Student: The target is Leucine-rich repeat-containing protein 20, from Neoptera: MQVPDAVYHLMRNTELKTCDLSCNVIKKIPPKLAVKFSLITDLNLSHNQMSKLPDELADLALERLDISHNSFTTLPQVVFKMPKLRQLYANNNSIIEVESDEKSIKSESLELVDLRNNPLTPQCYDRLRAAKLHFHIDLSERVQEDWEDLTI

The starting design is a 70-residue minibinder: MDYEKVIKKLEKYLDGDLKKDFLKDIKELIKKSKGEKDLEIEVEKDEDGNPIIKLKFPGEGSMNITLTPN

Where do they meet?

Tutor: Binder strand 3 pairs with the target's K17–D20 strand, while binder helix 2 lies against target L10, M11 and the loop that follows. None of these binders has been made or assayed; structures and outcomes alike are computed.

Student: What does S62P+P69L do?

Tutor: It scores above the start and becomes the running best. Binder position 62 only grazes target N24 either way. In strand 3, P69 skims the surface, whereas L69 rests against target L16. That hydrophobic contact may help, though neither edit is isolated. Binder D25 also gains a salt bridge to target R12, while helix 2 loses some hydrogen bonds.

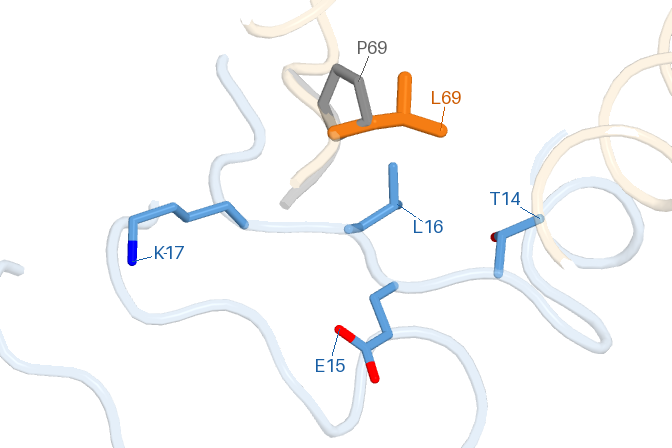
P69L beside target T14, E15, L16 and K17, with the old side chain gray, the new one orange and target residues blue. Each close-up shows one of several predicted models, with close polar atoms joined by dashes; the description keeps to bonds found in a majority of the models.

Student: And L18I+N64P on top of that?

Tutor: That design scores far below the running best. Binder N64 makes a backbone hydrogen bond to target N24, which disappears with proline, a residue that lacks an amide hydrogen and suits strands poorly. In helix 2, I18 loses target T14, so either edit could contribute.

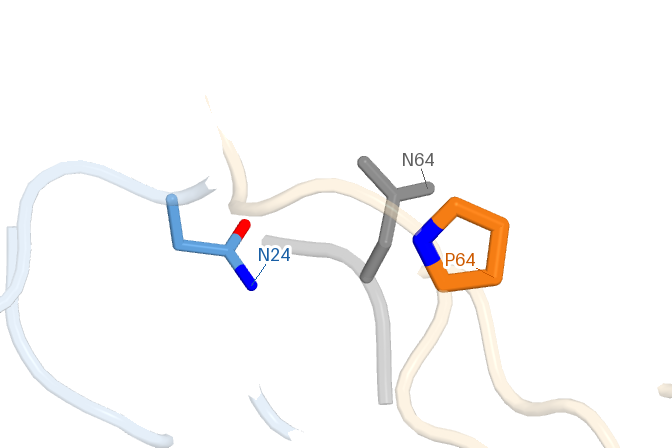
N64P with target N24.

Student: How about F57V+L67M?

Tutor: It scores below the running best. In binder strand 2, F57 covers target P4 and V7, which the smaller valine hardly reaches. M67 keeps leucine's target partners, M11, L16 and C19, so the missing ring is the likelier cause.

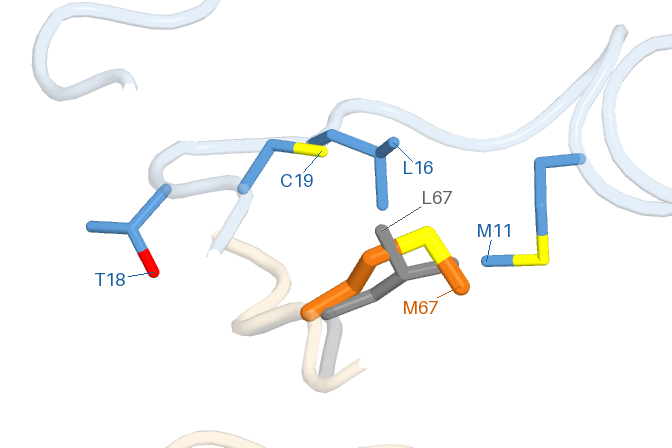
L67M among target M11, L16, T18 and C19.

Student: What about N70Q alone?

Tutor: It scores about level, so N70 stays. Either terminal residue lies against target K17 and bonds to target E15 backbone to backbone, an interaction that needs no particular side chain.

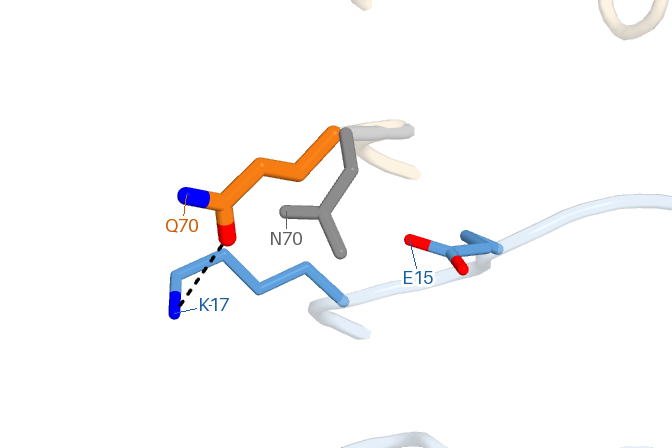
N70Q beside target E15 and K17.

Student: And L67F+N70S?

Tutor: This also scores level and is not kept. F67 trades target M11 for V7 and F37 while retaining L16 and C19; S70 loses the backbone bond to target E15. The hydrophobic patch seems to accept a ring, although a gain and a loss could be cancelling.

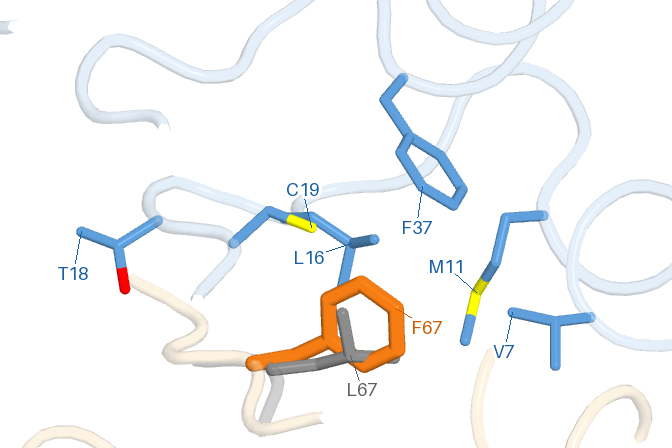
L67F among target V7, M11, L16, C19 and F37.

Student: What happens with M63T+T66Y?

Tutor: The pair scores far below the running best. Binder M63 stretches from strand 3 to target Q2, N24 and I26, while the short, polar threonine merely brushes target P4 and N24. Y66 preserves the backbone pairing with target D20, which points toward the lost methionine without clearing tyrosine.

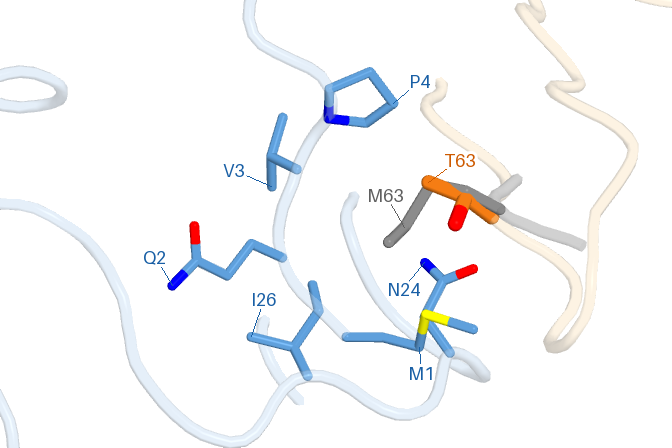
M63T with target Q2, P4, N24 and I26.

Student: And L29P?

Tutor: It scores far below the running best. Binder L29 sits against target A6 and L10; proline holds neither, and binder D25 loses target L10 too. Proline probably distorts helix 2 as well as removing hydrophobic contact.

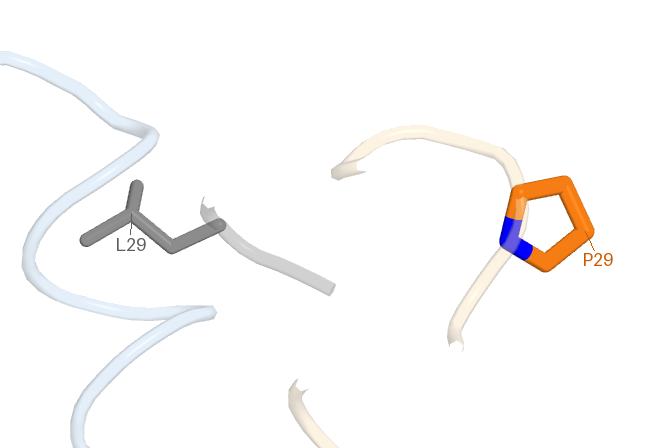
L29P, with the old binder laid onto the new pose and no target residue near enough to draw.

Student: How does E28R+N70E fare?

Tutor: It scores below the running best. Binder E28 has no stable target partner, and arginine there brings a positive charge near target R12, presumably causing repulsion. E70 meanwhile loses the backbone bond to target E15 and most of the contact with K17. Either could matter.

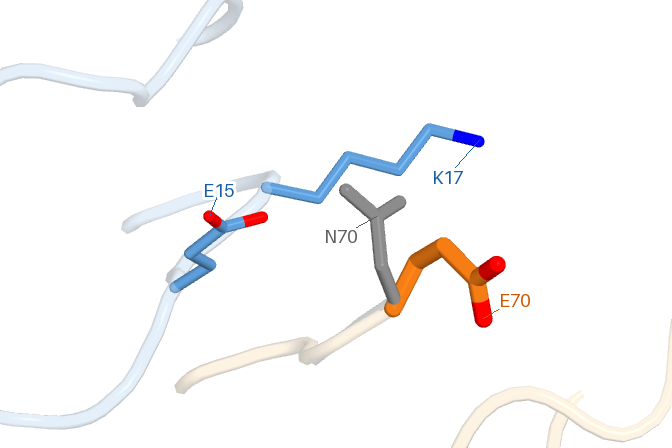
N70E beside target E15 and K17.

Student: What about T66Y+L67I?

Tutor: This scores far below the running best. Y66 again keeps its backbone bond to target D20, but I67 retains only target M11 and L16, losing C19. Isoleucine branches closer to the backbone than leucine and may fit this patch poorly, though tyrosine could share the cost.

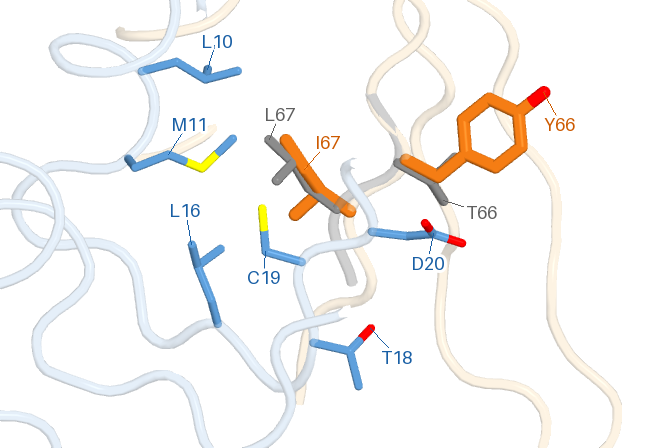
T66Y+L67I with target M11, L16, C19 and D20.

Student: And D25F+I26K?

Tutor: These score far below the running best. F25 still touches target L10 but cannot form aspartate's salt bridge to target R12. K26 gives up isoleucine's contact with target L10, and binder L29 loses it too. Helix 2 thus sheds both charge pairing and hydrophobic contact, and their effects cannot be separated.

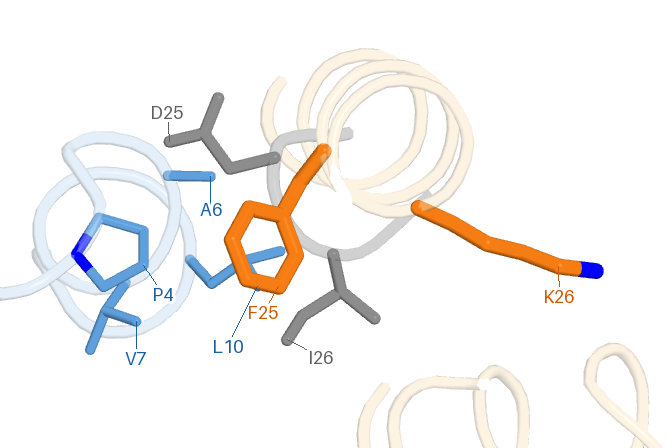
D25F+I26K near target P4, A6, V7 and L10, with the old binder laid onto the new pose.

Student: What does S33H+G61N do?

Tutor: It scores above the running best, and both edits carry forward. In a binder loop, G61 scarcely reaches target M1, whereas asparagine supplies a side chain that lies against target M1 and V25. Position 33, in helix 2, has no lasting contact either way, so N61 is the more plausible contributor.

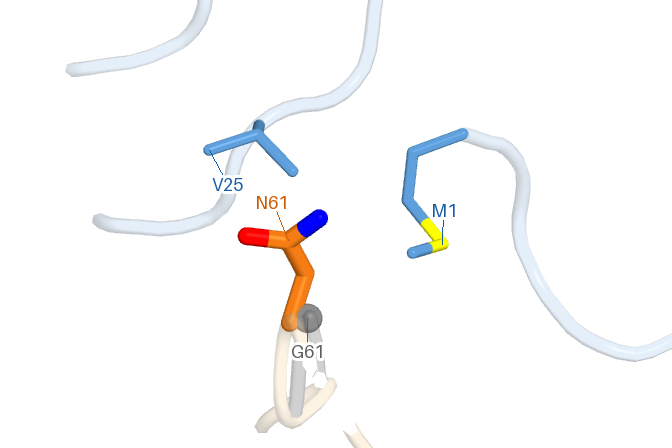
G61N beside target M1 and V25.

Student: Then N61L?

Tutor: It scores about the same as the new running best, so N61 remains. Leucine meets the same target residues, M1 and V25, suggesting that covering them matters more than having an amide.

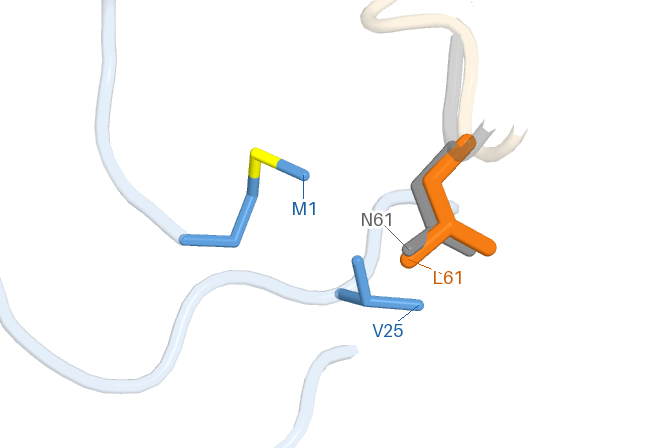
N61L beside target M1 and V25.

Student: How about L67I+N70Q?

Tutor: That scores far below the running best. I67 keeps target L16 but loses M11 and C19, while Q70 preserves asparagine's contacts. Since N70Q alone is neutral in an earlier design, isoleucine is the likely problem.

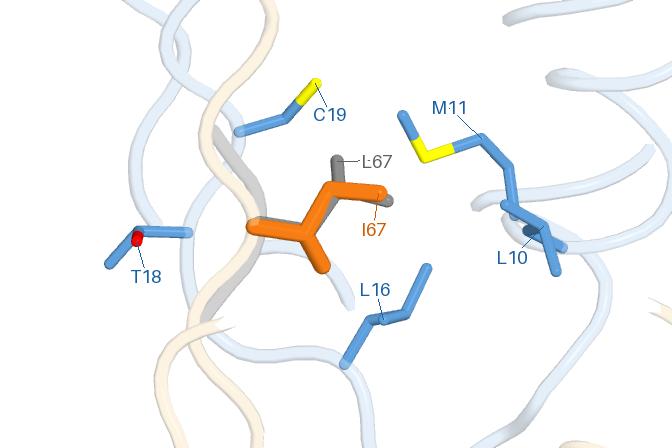
L67I among target M11, L16 and C19.

Student: And L55I+N70D?

Tutor: The design scores below the running best. In strand 2, binder L55 lightly brushes target V7 and L10, and I55 only L10. D70 keeps the backbone bond to target E15 but no longer nestles against it, perhaps because both are acidic. These small changes leave the cause uncertain.

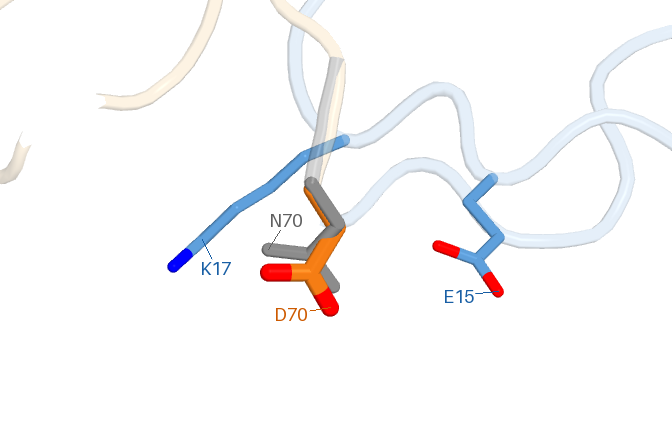
N70D beside target E15 and K17.

Student: What comes of E60K+N61K?

Tutor: It scores below the running best. Binder loop position 60 stays clear of the target, while K61 keeps target V25 but loses M1. Lysine may cover this spot less well than asparagine or leucine, though the loop's added positive charge could also matter.

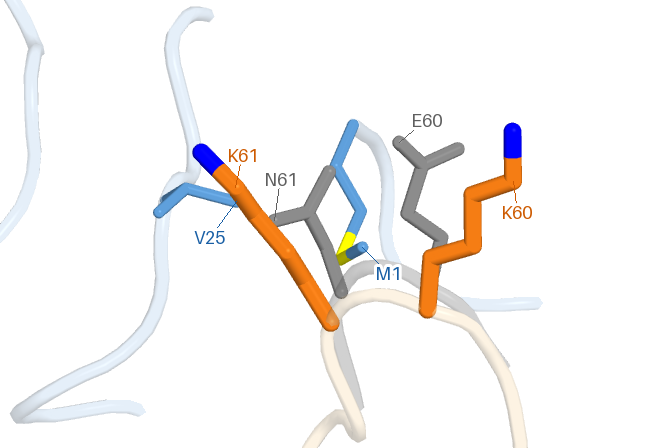
E60K+N61K with target M1 and V25.

Student: And L67I+T68V?

Tutor: Together they score far below the running best. I67 again loses target C19. Valine lacks threonine's hydroxyl, so position 68 forfeits its side-chain hydrogen bond to target T18; its backbone bond to target K17 goes too. Both edits plausibly loosen strand 3.

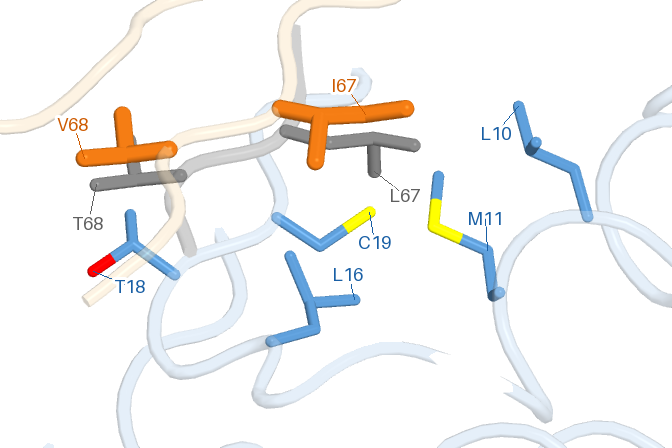
L67I+T68V with target M11, L16, T18 and C19.

Student: What about L29F?

Tutor: It scores above the running best and replaces it. Phenylalanine meets target A6 and L10, as leucine does, and its larger ring may cover them more fully. Elsewhere, binder D25 exchanges contact with target L10 for a hydrogen bond to N13, and binder L55 settles against target V7.

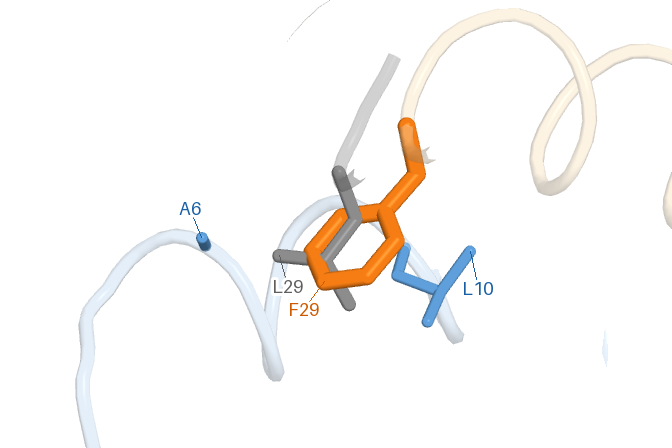
L29F beside target A6 and L10.

Student: And N61K+L69K?

Tutor: That scores far below the running best. Beforehand, binder N61 touches target M1 and V25, and binder L69 touches target T14 and L16. With the lysines, the binder cannot be placed reliably, so no new contacts can explain the result. Charge may be unwelcome on these largely hydrophobic spots.

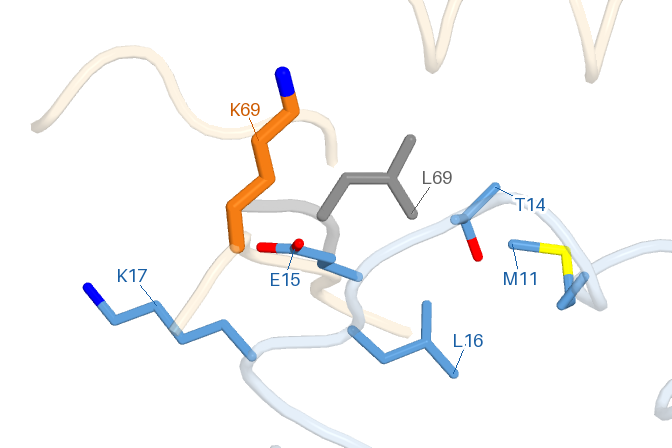
L69K near target T14 and L16, with the variant laid onto the earlier design's pose.

Student: Which design is best overall?

Tutor: The one carrying L29F+S33H+G61N+S62P+P69L, which scores far above the start and has a confidently predicted interface: MDYEKVIKKLEKYLDGDLKKDFLKDIKEFIKKHKGEKDLEIEVEKDEDGNPIIKLKFPGENPMNITLTLN

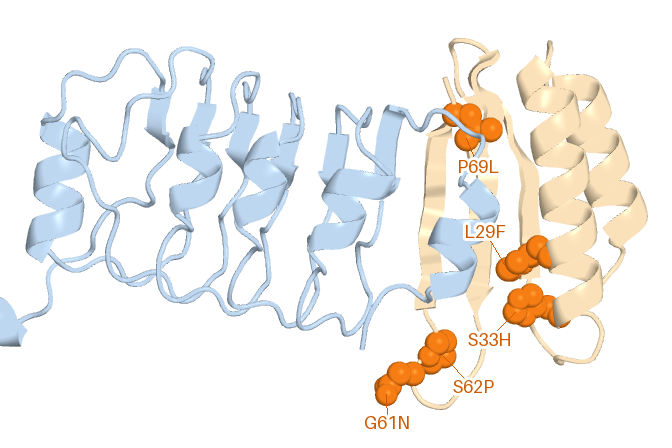
The final complex, with the target pale blue, the binder pale orange and side chains that differ from the start as orange spheres.

Student: So what does this target want from a binder?

Tutor: The predictions favor an intact strand 3, with backbone bonds from binder N64, T66 and T68. Its side chains are best long and nonpolar at 63, leucine or possibly phenylalanine at 67, threonine at 68, and leucine at 69 against target L16. Position 61 takes asparagine or leucine to cover target M1 and V25.

Against the target's helix, they favor rings at binder 29 and 57, a hydrophobic residue at 26, and aspartate at 25 for target R12.

They disfavor proline at binder 29 and, judging from paired edits, proline at 64, isoleucine at 67, smaller residues at 57 or 63, lysine at 26, 61 or 69, arginine at 28, and acids at 70.